Q: What is the target, and what is the starting design?

A: The target is an antitoxin Xre/MbcA/ParS-like toxin-binding domain-containing protein from Actinomycetota, possibly just one domain of it. The design is an 87-residue minibinder. None of these binders has been made or tested, so structures and outcomes alike are predictions.

Target: MTPAPPPPEGRLLVGPFLTEREFERRVHAPRGSVRDHAFLLRIDGLLSLEPVYPVFQLDGDVVRADMAWLVTLLKKTMSDLDACDWVYRHSDSLAGLTPIEWLNRSLSLEEAARAIPHG

Starting binder: MKKFKISFEVLVEIFKKVEKEFKSPAEKAAFLEFVLASPEEMEEAFEKLLKMMSKEDKKKFVKLVDSLESRLGKPELKKYKEKIKKQ

This is the structural model for those sequences.
């Protein structure tokens, strides 16, 4: 598990991060089966050429289904890196909560989706 | 934190099937909220989803629940499938 460096351009990158093999082992997935899912956040080039997966999208040994759904929407309009940043920023449209706090309180997924910037 | 936990393999299947069957992000969200709901919260989530569903969407709901029912381990899903069939 590799600690994240501070974001260079004011982005929030909240660790810990797992390598692909660590992620696969954590969620009990076959080798090579976690690549290229629209519902997963994967960061390339952060620390090395090896991709890493932020732990905040997990609940123990499972992918958080609420976060996974929100990620599919985020990745239609932004990079994985920008999505990682957004989920930890306070939002006025979410009553001052961050998106991750919103989801942790089991508040409306539809409201979280409406808070996604469109540009 | 209080969400129903779903294994990686089942989650992949859910997203694949939901993406295939529903066009609207709002319907996808409502279906996921329903699937993730505790038994106490399923009725409210179902009523929200029901308001959004066309007749064709109701057929898709039954089809999805049939394919996922045993994989999710939520016997309560049968009740809601039957409610749709009585529409």
């Amino acid at each position: 598990m590799t600690p994240a460096p501070p974001p260079p351009e004011g982005r929030l990158l909240v660790g810990p991060f797992l390598t692909e093999r660590e992620f696969e082992r954590r969620v009990h997935a076959p080798r090579g089966s976690v690549r290229d899912h629209a519902f997963l956040l994967r960061i390339d080039g952060l620390l090395s050429l090896e991709p890493v997966y932020p732990v905040f999208q997990l609940d123990g040994d499972v992918v958080r289904a609420d976060m996974a759904w929100l990620v599919t929407l985020l990745k239609k309009t932004m990079s994985d890196l920008d999505a990682c940043d957004w989920v930890y920023r306070h939002s006025d449209s979410l009553a001052g909560l961050t998106p991750i706090e919103w989801l942790n309180r089991s508040l409306s997924l539809e409201e979280a989706a409406r808070a996604i910037p469109h540009g | 934190m209080k969400k129903f936990k779903i294994s990686f393999e089942v989650l992949v299947e859910i997203f694949k099937k939901v993406e295939k069957e529903f066009k609207s992000p709002a319907e996808k969200a409502a279906f996921l909220e329903f699937v993730l709901a505790s038994p106490e919260e399923m009725e409210e989530a179902f009523e929200k989803l029901l308001k959004m569903m066309s007749k064709e969407d109701k057929k898709k709901f039954v089809k999805l629940v049939d394919s996922l029912e045993s994989r999710l381990g939520k016997p309560e899903l049968k009740k809601y499938k039957e409610k749709i069939k009585k529409q």

Q: How does it sit?

A: The binder's first helix lays Phe8, Leu11, Val12 and Phe15 across a largely hydrophobic surface around the target's Phe39. Its second helix meets target Trp69, Ala65, Asp66 and Leu109. Binder Lys5 and Lys48 form salt bridges with target Asp59 and Glu110. Each candidate is compared with its parent, the best design so far.

Q: The first candidate has p.Leu11Ile and p.Leu32Met. Binder Leu11 rests on target Phe39, Val63 and Ala65, and Leu32 on target Trp69. How does complex formation respond?

A: It is predicted to be disfavoured, so the parent stays. Both new residues keep the same partners, and the contacts do not explain the loss.

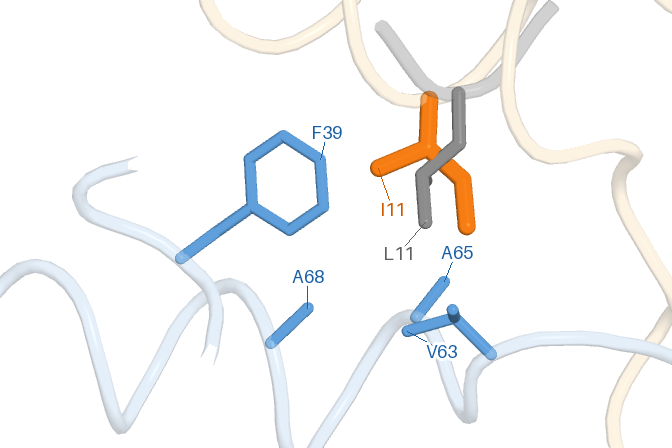
The p.Leu11Ile replacement near target Phe39, Val63, Ala65 and Ala68, with the old side chain gray, the new one orange and target residues blue. These views use one predicted model apiece and draw its polar contacts as dashes; some don't hold up in repeat predictions, and the text doesn't count them.

Q: Binder Ile6 grazes target Val62, Val63 and Ala65, while Phe8 nestles among target Val27, Ala29, Val34, Phe39, Leu40 and Val63. What do p.Ile6Val and p.Phe8Trp do to affinity?

A: They leave predicted affinity about unchanged and are not kept. Trp8 adds target Pro30 and a hydrogen bond to the backbone of target Ser33. Val6 loses touch, and the Lys5 salt bridge goes, so gains and losses may cancel.

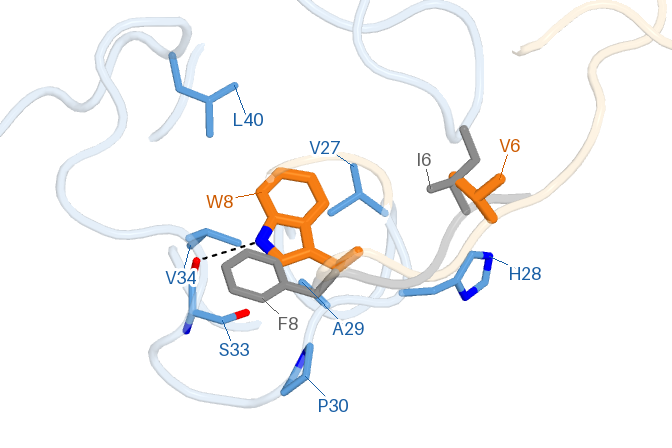
The p.Phe8Trp and p.Ile6Val replacements, with the old binder laid onto the new pose, near target Val27, Ala29, Pro30, Ser33, Val34 and Leu40.

Q: Binder Lys5 pairs with target Asp59 and leans on Val62. Would the design bind better or worse after p.Lys5Arg?

A: Neither, predicted binding is similar, and lysine stays. Arginine keeps both partners, adding a salt bridge to target Asp61 and a hydrogen bond to the Asp59 backbone. Competition from water may make these extra bonds worth little.

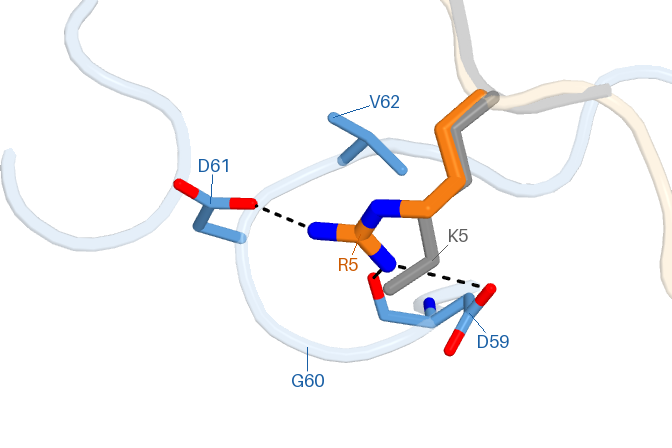
The p.Lys5Arg replacement beside target Asp59, Asp61 and Val62.

Q: Binder Phe15 lies against target Phe39, Ala68, Trp69 and Thr72, and Pro25 just brushes Trp69. What do p.Phe15Tyr and p.Pro25Leu do to binding?

A: They weaken predicted binding and are dropped. Tyr15 hydrogen-bonds to the backbone of target Ala65 but leaves Thr72, while Leu25 covers target Trp69 and Leu73. Burying a hydroxyl may be costly, though either replacement could be responsible.

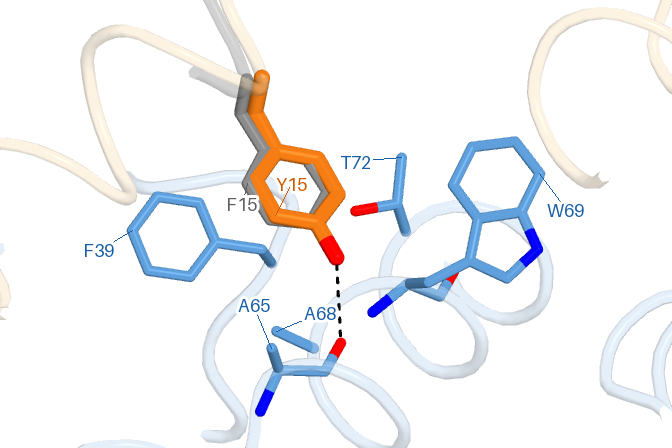
The p.Phe15Tyr replacement among target Phe39, Ala65, Ala68, Trp69 and Thr72.

Q: Binder Lys5 and Lys48 hold the salt bridges to target Asp59 and Glu110. Do p.Lys5Pro and p.Lys48Phe damage the interface?

A: Yes, binding is predicted to suffer, so both lysines remain. Pro5 has no lasting contact, and Phe48 merely rests against target Glu110. Removing both charge pairs is a plausible cause.

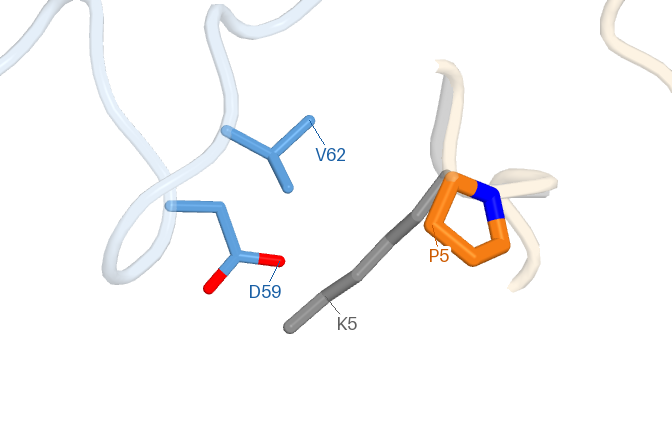
The p.Lys5Pro replacement near target Asp59 and Val62.

Q: Binder Ser7, in the loop before the first helix, skims target Val62. Gain, loss or no change from p.Ser7Thr?

A: A predicted loss, and serine stays. Threonine skims the same residue, while binder Lys3 slips off target Ser106. The contacts offer no clear explanation.

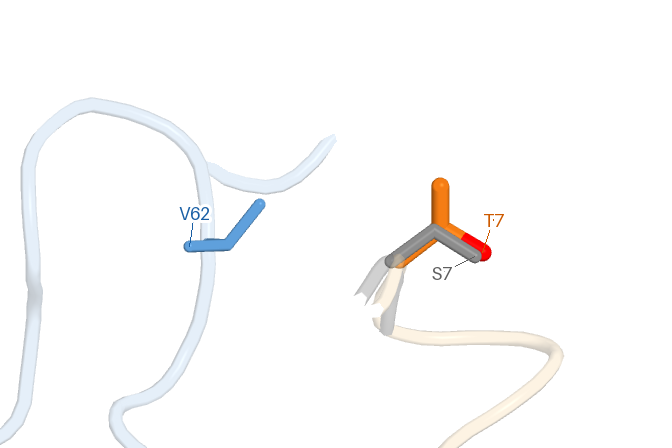
The p.Ser7Thr replacement beside target Val62.

Q: Back at binder Phe15, against target Phe39, Ala68, Trp69 and Thr72, how does p.Phe15Met affect complex formation?

A: It is predicted to be favoured, and this candidate becomes the parent. Met15 touches only target Phe39 and Trp69, and binder Lys28 now settles on Trp69 too. A slim, flexible chain may fit between those rings better than phenylalanine or tyrosine.

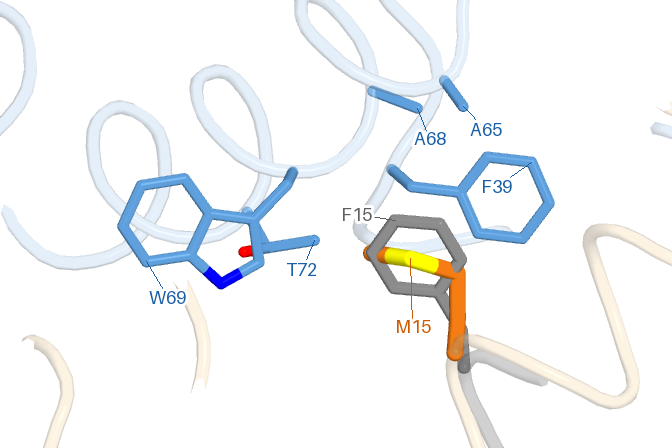
The p.Phe15Met replacement among target Phe39, Ala65, Ala68, Trp69 and Thr72.

Q: In the binder's second helix, Lys28 lies on target Trp69, and Ala30 has no regular partner. Tell me what p.Lys28Gln and p.Ala30Asn do to affinity.

A: They raise predicted affinity greatly, and both enter the parent. Gln28 lies against Trp69 and hydrogen-bonds to it, Asn30 grazes target Glu110, and binder Pro25 closes onto Trp69. Glutamine can accept a bond from the indole NH, which lysine cannot. That may explain the gain, but neither replacement is tried alone.

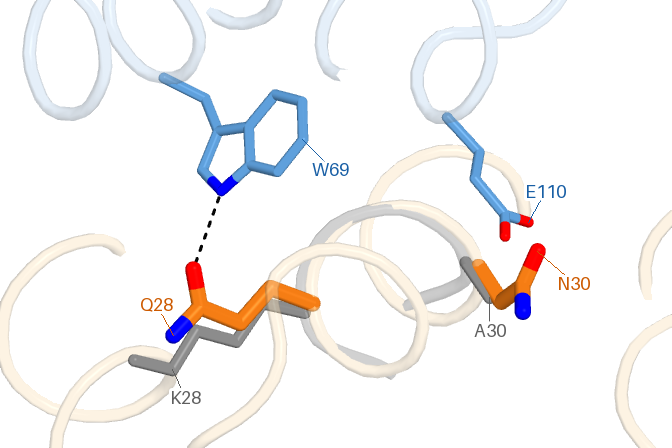
The p.Lys28Gln and p.Ala30Asn replacements near target Trp69 and Glu110.

Q: Binder Leu11 now sits among target Phe39, Val63, Ala65 and Ala68. Better or worse after p.Leu11Tyr?

A: Much worse, the prediction says, so leucine stays. Tyrosine hydrogen-bonds to the backbone of target Ala65 and Trp69 but gives up Val63, and binder Met15 loses target Phe39. The long ring probably disturbs the close packing that leucine allows.

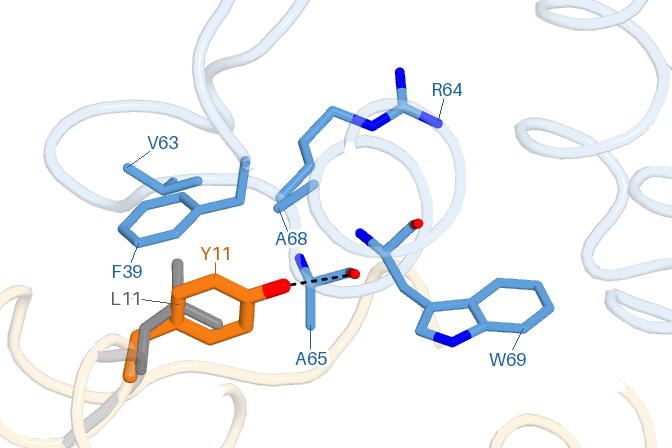
The p.Leu11Tyr replacement among target Phe39, Val63, Ala65, Ala68 and Trp69.

Q: Binder Ala26 rests on target Glu110, which Asn30 lightly touches. What do p.Ala26Met and p.Asn30Glu do to binding?

A: They weaken modelled binding, and the parent stands. Met26 still meets Glu110, but Glu30 puts a negative charge beside it. Binder Ala29 loses that glutamate, and Pro25 loses target Trp69. Repulsion is a likely contributor, though methionine's bulk could also matter.

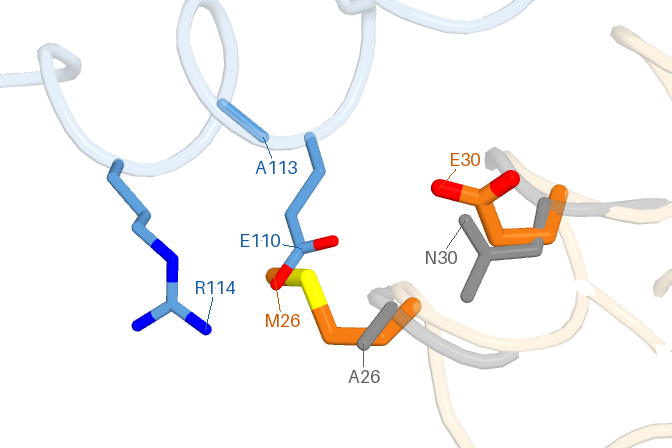
The p.Ala26Met and p.Asn30Glu replacements near target Glu110, Ala113 and Arg114.

Q: Binder Gln28 hydrogen-bonds to target Trp69, and Leu36 contacts target Ala65. Do p.Gln28Trp and p.Leu36Phe harm the interface?

A: Yes, predicted binding suffers badly, and neither is kept. Trp28 spreads over target Trp69, Thr72 and Leu73 without the hydrogen bond, while Phe36 stays on Ala65. Binder Pro25 and Ala29 lose contacts, suggesting that the bulkier pair unsettles the second helix.

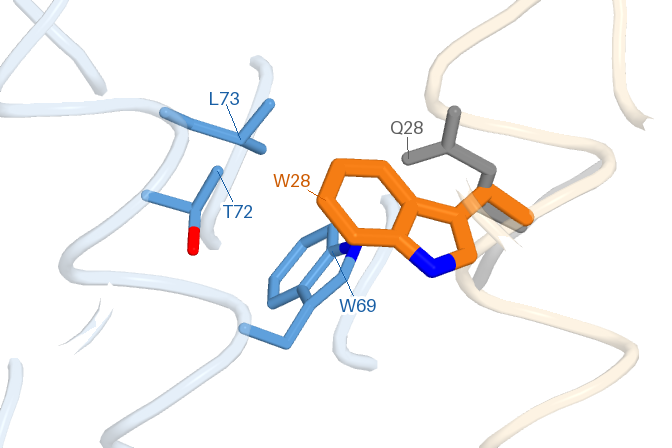
The p.Gln28Trp replacement beside target Trp69, Thr72 and Leu73.

Q: Binder Met1 makes a backbone hydrogen bond to target Ser106, and Pro25 sits on target Trp69. Gain, loss or no change from p.Met1Ser with p.Pro25Leu?

A: A predicted gain, giving a new parent. Ser1 makes no lasting contact, but Leu25 spans target Trp69 and Leu73. Binder Leu32 also reaches target Leu109, and Leu36 reaches Asp66. Wider hydrophobic cover may help, although Leu25 also appears in the unsuccessful Tyr15 candidate, so its effect may depend on its neighbours.

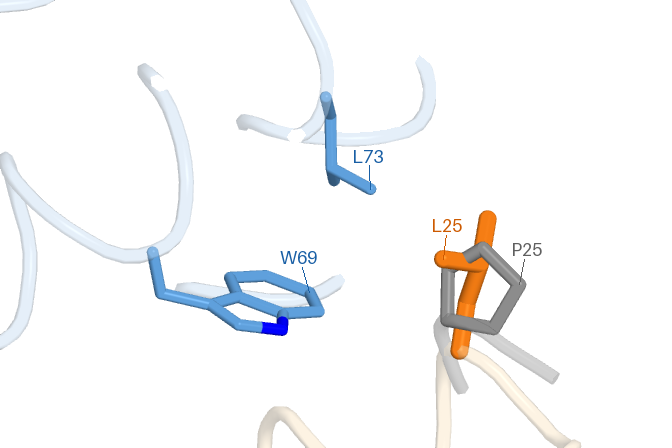
The p.Pro25Leu replacement beside target Trp69 and Leu73.

Q: Binder Gln28 still bonds to target Trp69, while Lys48 no longer holds on to the target. What do p.Gln28Phe and p.Lys48Leu mean for complex formation?

A: It is predicted to be disfavoured, so both are dropped. Phe28 lies on Trp69 without a hydrogen bond, and Leu48 has no partner. As with Trp28, the missing bond is a reasonable suspect, though a second replacement again clouds the answer.

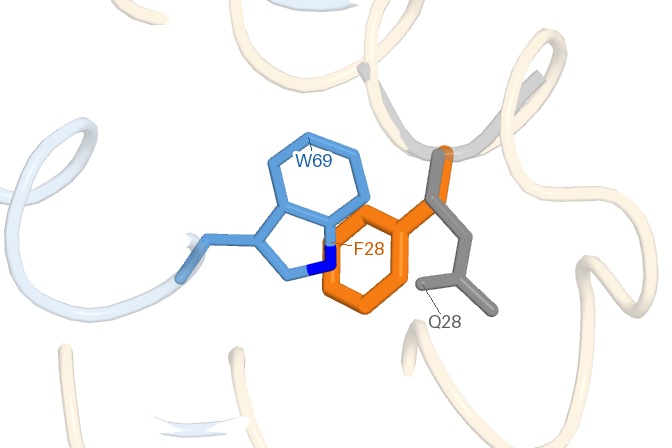
The p.Gln28Phe replacement beside target Trp69.

Q: Binder Val18, in the first helix, has no consistent target contact. What does p.Val18Leu do to affinity?

A: It leaves predicted affinity about the same, and valine stays. Leucine just reaches target Trp69, and binder Glu19 pairs with target Lys76. Both contacts may be too peripheral to matter.

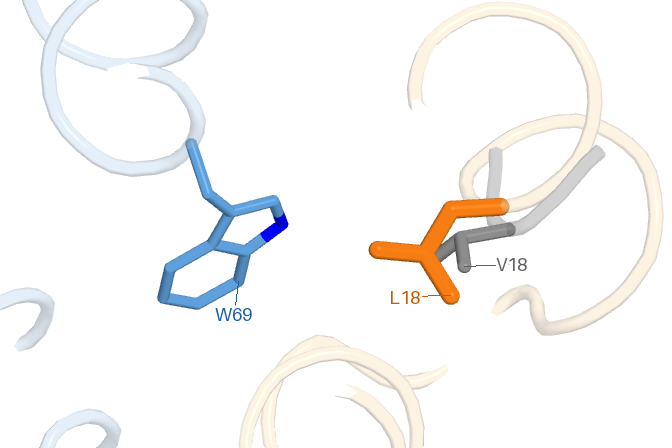
The p.Val18Leu replacement near target Trp69.

Q: Binder Ser7 now stands clear of the target. Would binding be better or worse after p.Ser7Pro?

A: Neither, it is expected to be similar, and the parent is unchanged. Proline also stands clear. The binder's Glu19 pairs with target Lys76, while its Lys3 leaves target Asp66. Why proline is tolerated here when threonine fares worse in the starting design is unclear.

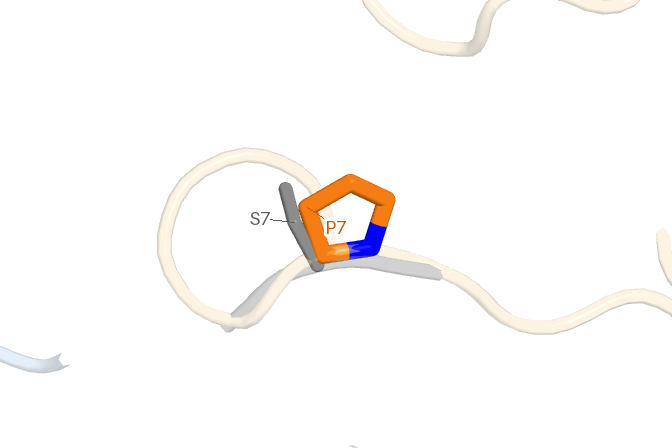
The p.Ser7Pro replacement, with no target residue close enough to draw.

Q: Binder Val10, in the first helix, has no steady partner on the target. What does p.Val10Ile do to binding?

A: Nothing notable; predicted binding holds steady, and valine remains. Isoleucine makes no lasting contact either, so its extra carbon presumably adds nothing to the interface.

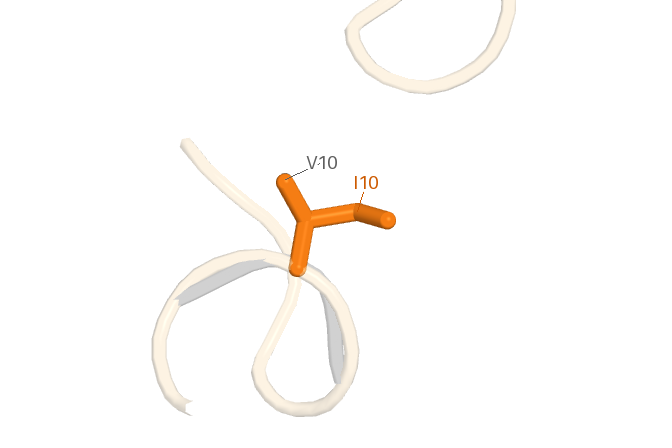
The p.Val10Ile replacement, with no target residue close enough to draw.

Q: Binder Gln28 bonds to target Trp69, and Leu32 lies against target Trp69 and Leu109. Do p.Gln28Pro and p.Leu32Lys damage the interface?

A: Yes, predicted binding suffers severely, and both are rejected. The complex cannot be modelled with confidence, so no new contacts can be trusted. Proline may distort the helix, and lysine would bring a charge to a hydrophobic patch.

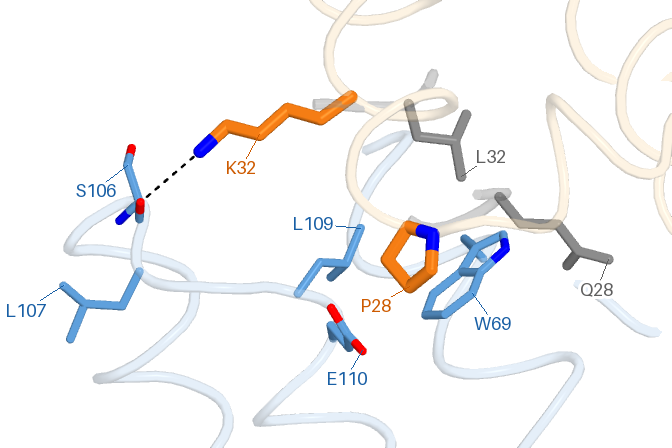
The p.Gln28Pro and p.Leu32Lys replacements near target Trp69, Leu109 and Glu110.

Q: Which design comes out best overall?

A: The one carrying p.Met1Ser, p.Phe15Met, p.Pro25Leu, p.Lys28Gln and p.Ala30Asn. It is predicted to bind far better than the start, with a confidently modelled interface.

Final binder: SKKFKISFEVLVEIMKKVEKEFKSLAEQANFLEFVLASPEEMEEAFEKLLKMMSKEDKKKFVKLVDSLESRLGKPELKKYKEKIKKQ

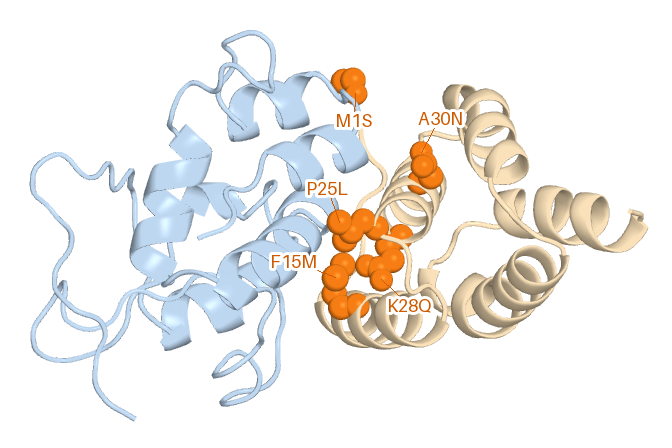
The whole final complex, with the target pale blue, the binder pale orange and side chains that differ from the start as orange spheres.

Q: What does this target want from a binder?

A: The predictions favour well-fitted hydrophobic side chains around target Phe39: an aromatic at binder position 8, leucine at 11, valine at 12 and flexible methionine at 15. Around target Trp69, they favour leucines at binder positions 25 and 32, with glutamine at 28 supplying a hydrogen bond.

The best design also keeps binder Ala26 and Ala29 small beside target Glu110, with neutral Asn30 nearby. Its Glu33 bonds to the backbone of target Leu109, its Leu36 covers target Ala65 and Asp66, and a positive charge at position 5 faces target Asp59.

The predictions argue against tyrosine at binder position 11. With less certainty, since these come in pairs, they also discourage tyrosine at 15, aromatics or proline at 28, lysine at 32 and a negative charge beside target Glu110. Extra contacts alone are a poor guide; fit appears to matter more.